Biochemist: How does a small helical binder cover the exposed methionines of a strand surface while accommodating the charged side chains around them? That is the problem posed by this site on a secreted Streptomyces protein, of which the sequence may be a single domain.

The target is: MNWRDSRSWTESWDWGDAPAWAAFVLAALALWISIRAQRDGRRSADAAEKSGTAAEASVEEARLSRMASERSATVAEETLADQRREAAARRTVEEEASRPRPEFRIERSGRQGFRLRNAGTGPATGITVSDRGRSYTMDRIVDLTLQPGDAKAFMMLGTAGQPIPGTLYLTWDGQSEEVPVAIPDF

The starting minibinder, 64 residues long, is: SARELLEDAKDYFDEVGNPDEAEEFFEDFEEFLRILLRNNEISEEEMEELLEEFREFLRERARR

Modelled complex:
């Protein structure tokens, strides 16, 4: 099996893009491969077919055929288990990708005017812009709720000692780790 | 420059401002100017001029 899914977290900046779910698939495949047991098939062809009975040759051929069938069934079971695991992993990835999720972008509406837009597919509540970077802000965003497509305006003051940052950091309900959001150049 | 800040604040208010919140908006603008004064980026006289201009701007918008 040569499943070369991209392993890169290729700096996919969208949560739910292929790089994120590819890691789940790769982890599942790696685990399955490490569990795989060694298989040995032995064929025993004996010189016992010296003018022996055709019945003995027939019995030995039936026995070898049965052993080959058992190996084929084992391989089929392992292949089916692999296909089931892959299908389950794909279903999980498709389910996660289809879930509504907020996604934030900052739009500039002037030199110091901005809008925080929920460009995603799901609402977010408790949206708070971290004070990281420490630019003074009018209409600070704290505990904000944004439906998909909605935006909230705010204004930041840039000074020589504290310029407007290039990135703001957001948290919201369900996302306590700060998520960086770039401020577009003018 | 502080003059640019005044114009940006006017544009911001015209775009998204709520007239019922004009006093709050004025207080926020005043705080911006105080930060600039504290950083020695404007003088007290400049701050007073800009505040008066912004107050007049808000008063004009209230008459609409």
């Amino acid at each position: 099996m040569n499943w070369r899914d991209s392993r890169s977290w290729t700096e996919s900046w969208d949560w739910g893009d292929a790089p994120a779910w590819a890691a789940f698939v790769l982890a599942a495949l790696a685990l399955w491969i490490s569990i795989r047991a060694q298989r040995d098939g032995r064929r025993s062809a004996d010189a016992a077919e010296k003018s022996g009975t055709a019945a003995e040759a027939s019995v030995e051929e039936a026995r070898l055929s049965r052993m080959a069938s058992e190996r084929s069934a084992t391989v089929a079971e392992e292949t089916l288990a692999d296909q089931r695991r892959e299908a389950a992993a794909r279903r999980t990835v498709e389910e996660e990708a289809s879930r509504p999720r907020p996604e934030f972008r900052i739009e500039r509406s002037g030199r110091q005017g901005f809008r925080l837009r929920n460009a995603g597919t799901g609402p977010a509540t408790g949206i708070t812009v971290s004070d990281r970077g420490r630019s003074y802000t009018m209409d600070r965003i704290v505990d904000l709720t944004l439906q998909p497509g909605d935006a909230k305006a705010f204004m930041m003051l840039g000074t020589a000692g504290q310029p407007i940052p290039g990135t703001l950091y957001l948290t919201w309900d369900g996302q306590s780790e700060e998520v960086p959001v770039a401020i577009p150049d003018f | 420059s502080a003059r640019e800040l005044l114009e940006d604040a006017k544009d911001y208010f015209d775009e998204v401002g709520n007239p019922d919140e004009a006093e709050e908006f004025f207080e926020d603008f005043e705080e911006f100017l105080r930060i600039l004064l504290r950083n020695n980026e404007i003088s007290e006289e400049e701050m007073e001029e800009l505040l008066e201009e912004f107050r007049e701007f808000l008063r004009e918008r209230a008459r609409r």

Structural biologist: The structures and effects on binding are a prediction model's estimates, presumably sensible, but none is measured.

Biochemist: The first variant carries Asn40Gly, in a binder loop. What happens?

Structural biologist: The starting design, our reference until something improves on it, has no reliable placement on the target, so Asn40 has no assignable partners. The modelled interaction stays about the same. Gly40 makes no consistent contact, and the replacement is not kept.

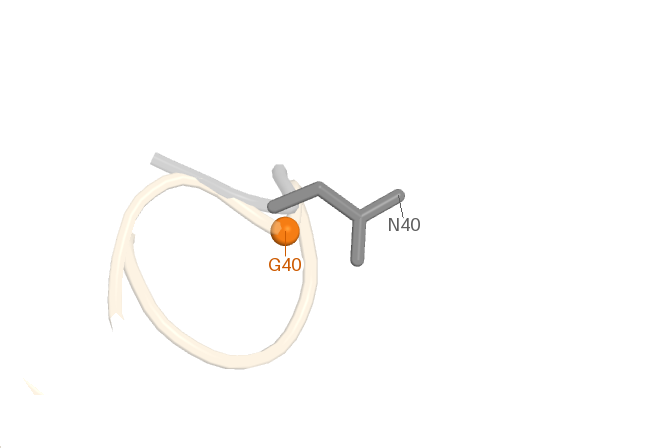
Asn40Gly, with no target residue near enough to draw; close-ups show old side chains in gray, new ones in orange and target residues in blue. Dashes in these pictures mark polar contacts in a single prediction; some don't hold up in repeat predictions, and the text doesn't count them.

Biochemist: What about Phe25Leu, in the binder's second helix?

Structural biologist: Phe25 likewise has no known partners. Predicted binding is essentially unchanged, and the placement remains too uncertain to interpret. Phe25 stays.

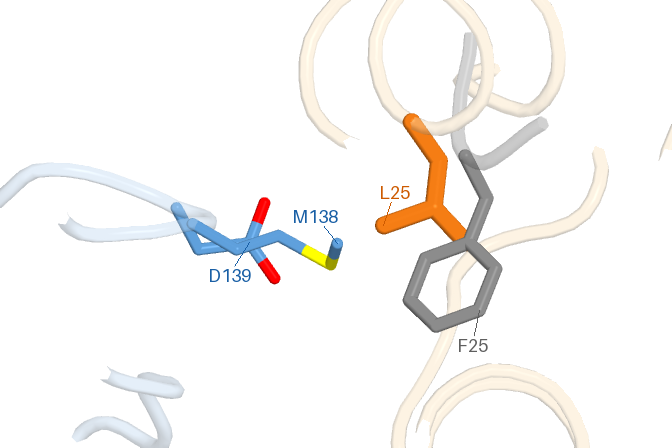
Phe25Leu, with target Met138 and Asp139.

Biochemist: And Glu15Asp in the first helix, with Asp28Glu in the second?

Structural biologist: Neither original residue has dependable contacts. The modelled interaction gets stronger, making this the reference. Asp15 forms a salt bridge with target Arg115, while Glu28 rests against target Met138, though near the like charge of Asp139. The altered side-chain lengths may suit these partners, but either replacement could be responsible.

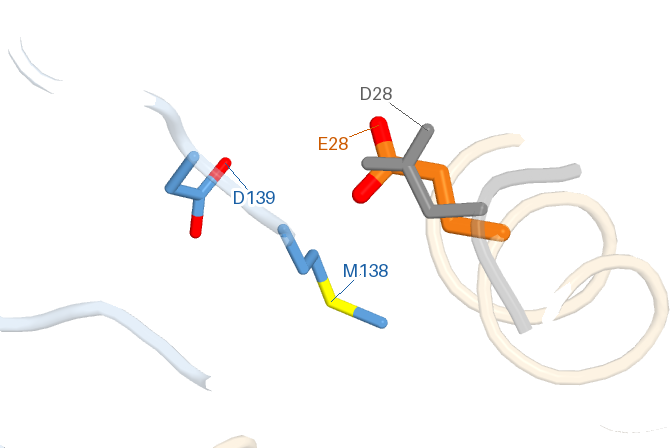
Asp28Glu, with target Met138 and Asp139.

Biochemist: What do Phe25Val and Glu28Val do together?

Structural biologist: In the reference, both second-helix residues lie against target Met138. The pair weakens the modelled interaction. Val28 still meets that methionine, but Val25 only grazes it, and binder Tyr12 loses a hydrogen bond to the target backbone. Short, branched valines may cover the methionine less well and favor the helix less.

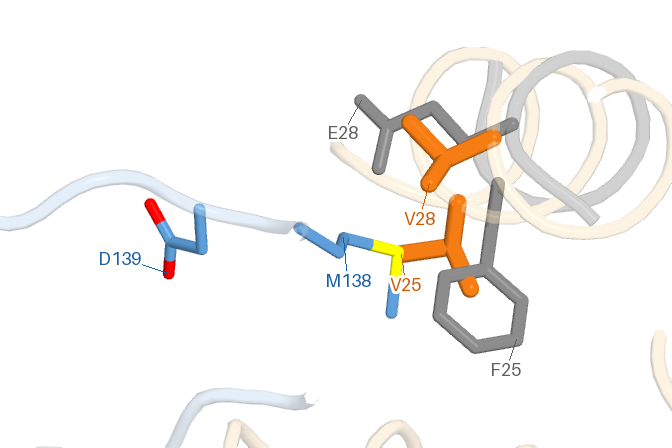
Phe25Val and Glu28Val, with target Met138 and Asp139.

Biochemist: And Phe32Ile alone, farther along that helix?

Structural biologist: Phe32 contacts target Thr137, Met138 and Leu157. The modelled interaction gets weaker. Ile32 meets target Tyr136 and Met138 as the binder shifts, breaking the salt bridges from binder Glu4 to Arg111 and Asp15 to Arg115. The broad ring probably seats the helix in a way that hydrophobicity alone cannot.

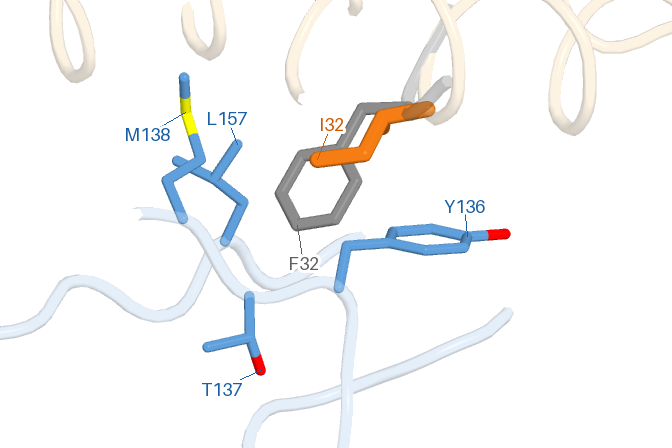
Phe32Ile, with the old binder superimposed on the new pose, beside target Tyr136, Thr137, Met138 and Leu157.

Biochemist: Suppose Phe32Ile comes with Tyr12Val, in the first helix?

Structural biologist: Phe32 has those same partners. Tyr12 lies against target Asp139, Ala153, Phe154 and Met155, hydrogen bonding to Asp139 and the Ala153 backbone. Predicted binding falls sharply, and the binder has no reliable placement. Since Phe32Ile alone costs less, losing the tyrosine's ring and hydroxyl likely adds to the damage.

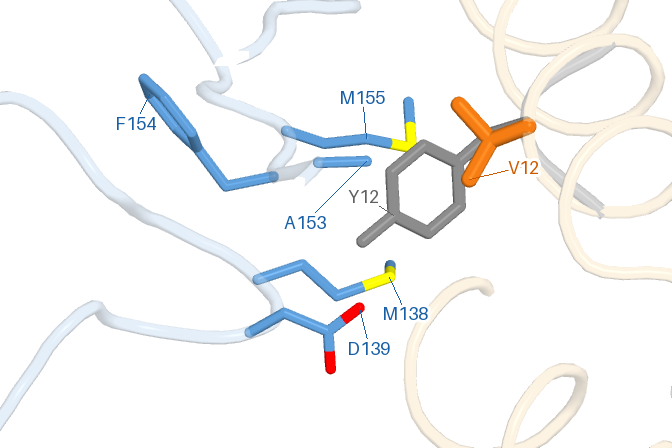
Tyr12Val, with the variant superimposed on the earlier pose, beside target Met138, Asp139, Ala153, Phe154 and Met155.

Biochemist: How about Leu5Tyr in the first helix and Asn39Glu in the second?

Structural biologist: Leu5 touches target Gln112 and Leu157, while Asn39 just brushes Thr159. This variant strengthens the modelled interaction and becomes the reference. Tyr5 keeps the Leu157 contact and hydrogen bonds to the backbone of target Gly158; Glu39 has no steady partner. Binder Asp8 gains a salt bridge to Arg111 and a hydrogen bond to Gln112, and binder Ala9 meets Met155, although some second-helix packing is lost. The tyrosine seems the likelier contributor, but no variant isolates it.

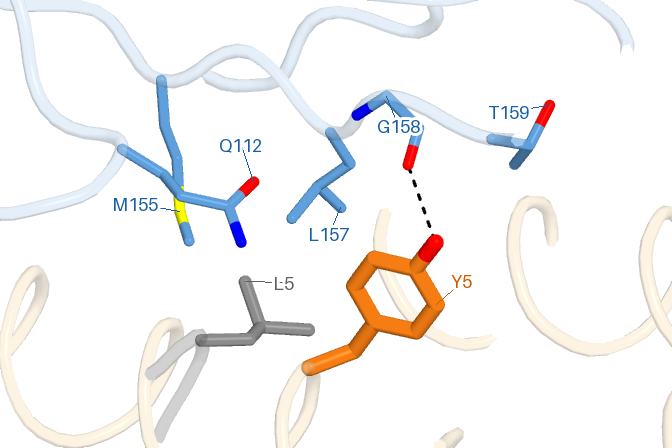
Leu5Tyr, with target Gln112, Met155, Leu157, Gly158 and Thr159.

Biochemist: What follows from Tyr12Phe with Asp15Asn?

Structural biologist: Tyr12 now hydrogen bonds to target Asp139 and the backbone of Ala153 and Phe154, whereas Asp15 only skims Ser109 and Arg115. The modelled interaction becomes much weaker. Phe12 retains most of the packing but none of those hydrogen bonds, and Asn15 has no lasting contact. That points to the missing hydroxyl, though removing the charge at 15 may also matter.

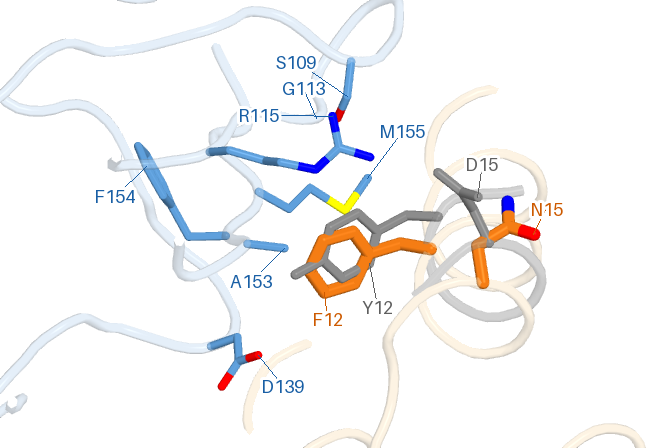
Tyr12Phe and Asp15Asn, with target Ser109, Gly113, Arg115, Asp139, Ala153, Phe154 and Met155.

Biochemist: And Phe29Leu with Phe32Val, in the second helix?

Structural biologist: Phe29 sits on target Met138, and Phe32 now on Tyr136, Leu157 and Thr159. There is a large loss in predicted binding, with no dependable pose left. Shrinking both rings plausibly removes too much nonpolar surface, though their shares cannot be separated.

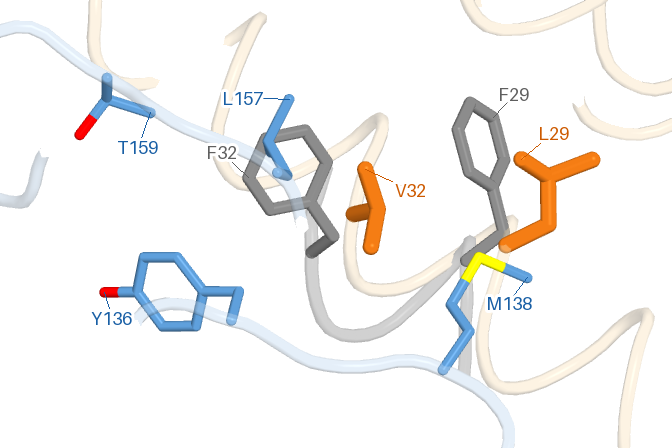
Phe29Leu and Phe32Val, with target Tyr136, Met138, Leu157 and Thr159.

Biochemist: What does Glu4Phe do, near the start of the first helix?

Structural biologist: Glu4 has no steady target contact in this reference. The modelled interaction grows stronger, so Phe4 is carried forward. It lies against target Arg111, whose flat guanidinium group and aliphatic stem can both suit an aromatic ring. That added packing probably explains the gain.

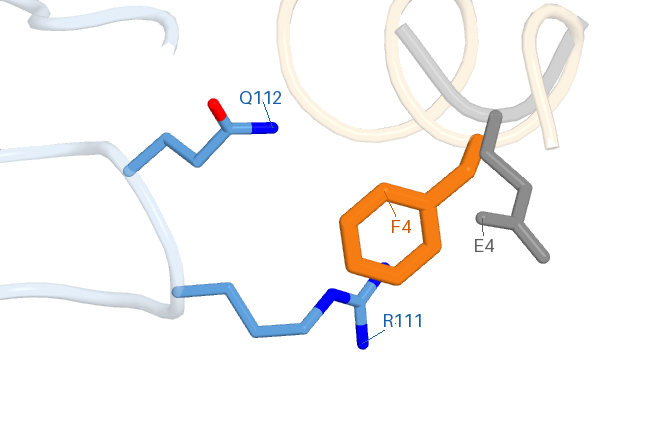
Glu4Phe, with target Arg111 and Gln112.

Biochemist: How does Phe25Leu fare in this background?

Structural biologist: Here Phe25 contacts target Met138 and Asp139. The modelled interaction is far weaker. Leu25 keeps only Met138, and binder Ala9 loses Met155. The ring may help position both helices, a role that could go unseen in the starting design, which had no settled pose to disturb.

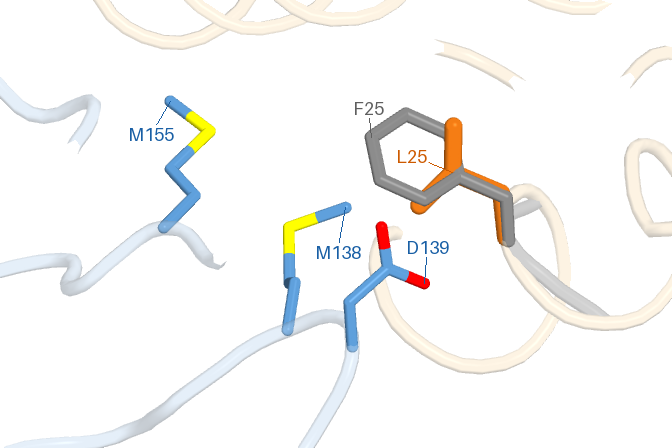
Phe25Leu, with target Met138, Asp139 and Met155.

Biochemist: What about Glu28Asp together with Phe32Met?

Structural biologist: Glu28 rests on target Met138 and makes backbone-mediated hydrogen bonds with Tyr136 and Asp139; Phe32 covers target Tyr136, Leu157 and Thr159. Predicted binding weakens greatly. Asp28 still touches Met138 but loses the hydrogen bonds, while remaining near the negative Asp139. Met32 keeps only Leu157. Shorter reach and a missing ring could both contribute.

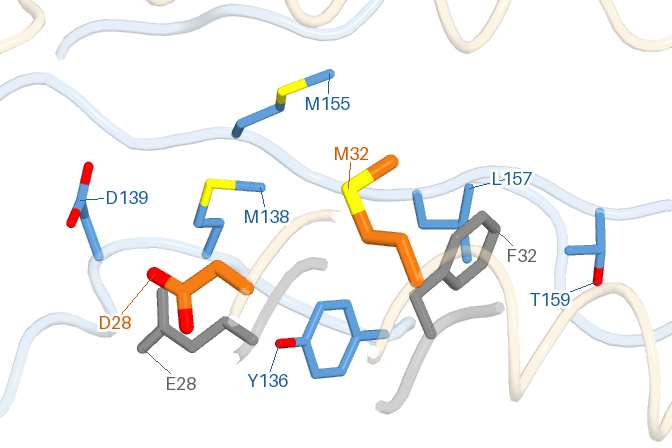
Glu28Asp and Phe32Met, with target Tyr136, Met138, Asp139, Met155, Leu157 and Thr159.

Biochemist: And Ala9Phe in the first helix, with Glu31Ala in the second?

Structural biologist: Ala9 touches target Met155, while Glu31 lies against target Tyr136 and hydrogen bonds to it. The modelled interaction comes out weaker. Phe9 reaches Met138, Met155 and Leu157, but Ala31 hardly meets Tyr136, and binder Tyr12 loses its packing against Ala153. The new ring may crowd its neighbors, or the loss of Glu31 may outweigh the extra contact.

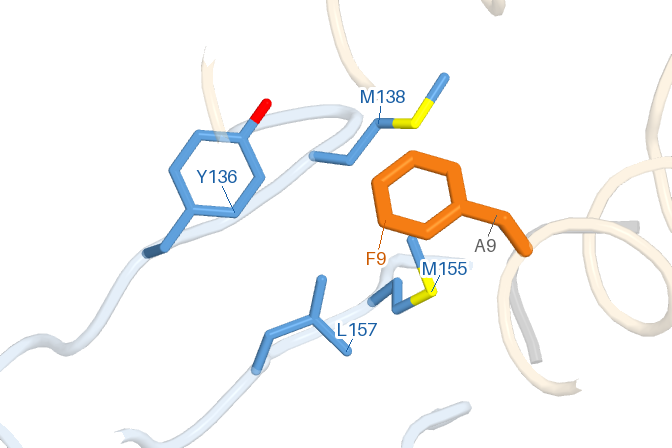
Ala9Phe, with target Tyr136, Met138, Met155 and Leu157.

Biochemist: What happens with Tyr12Ile and Glu31Met?

Structural biologist: Both original residues combine packing with hydrogen bonds, Tyr12 at target Asp139, Ala153 and Phe154, and Glu31 at Tyr136. The variant is predicted to bind far more weakly and cannot be placed reliably. Neither new side chain can reproduce those polar contacts, a likely cause that fits the other Tyr12 replacements.

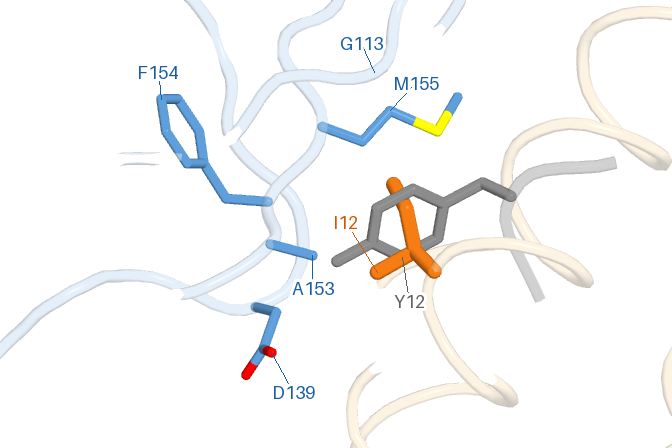
Tyr12Ile, with target Gly113, Asp139, Ala153, Phe154 and Met155.

Biochemist: And Val16Tyr in the first helix, with Glu21Lys in the connecting loop?

Structural biologist: Val16 touches target Ala153, and Glu21 sits near the like-charged target Asp139. The modelled interaction strengthens, and both replacements are kept. Tyr16 spreads over target Ser109, Arg115 and Ala153 and hydrogen bonds to Ser109. Lys21 has no steady partner, and binder Asp15 loses its salt bridge to Arg115. Broader packing, relief of charge repulsion, or both could account for the gain.

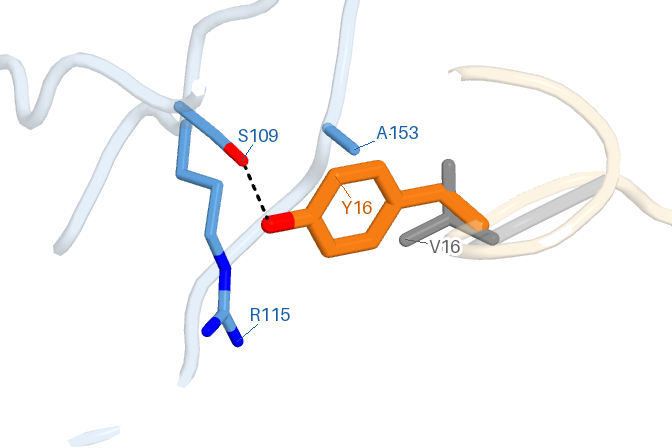
Val16Tyr, with target Ser109, Arg115 and Ala153.

Biochemist: Which design comes out best overall?

Structural biologist: That latest reference, carrying Glu4Phe, Leu5Tyr, Glu15Asp, Val16Tyr, Glu21Lys, Asp28Glu and Asn39Glu. Its interface is confidently modelled, and its predicted binding is far stronger than the starting design's.

Its sequence is: SARFYLEDAKDYFDDYGNPDKAEEFFEEFEEFLRILLRENEISEEEMEELLEEFREFLRERARR

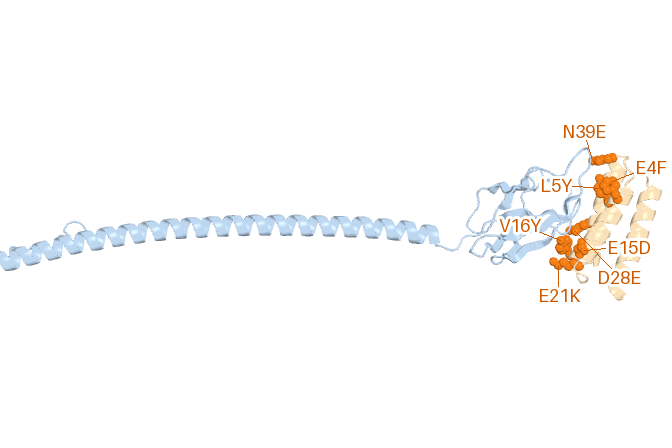
The final complex, with the target pale blue, the binder pale orange and side chains that differ from the start as orange spheres.

Biochemist: So what does this target want from a binder?

Structural biologist: The predictions favor aromatic rings supported by hydrogen bonds. On the binder's first helix, Tyr12 appears central, lying against target Met155 while bonding to Asp139 and the strand backbone. Around it they favor Phe4 against target Arg111, Asp8 pairing with Arg111 and Gln112, Tyr5 at Leu157 and Gly158, and Tyr16 at Ser109 and Arg115.

On the second helix, they favor Phe25 and Phe29 over target Met138, Phe32 across Tyr136, Leu157 and Thr159, and Ile35 against Tyr136. Glutamates at binder positions 28 and 31 supply the reach for hydrogen bonds.

The predictions argue against removing the tyrosine at 12 or trading the second-helix rings for aliphatic side chains. More tentatively, since those replacements come in pairs, they discourage shortening 28 or 31, enlarging Ala9, and leaving an acid at 21 near target Asp139.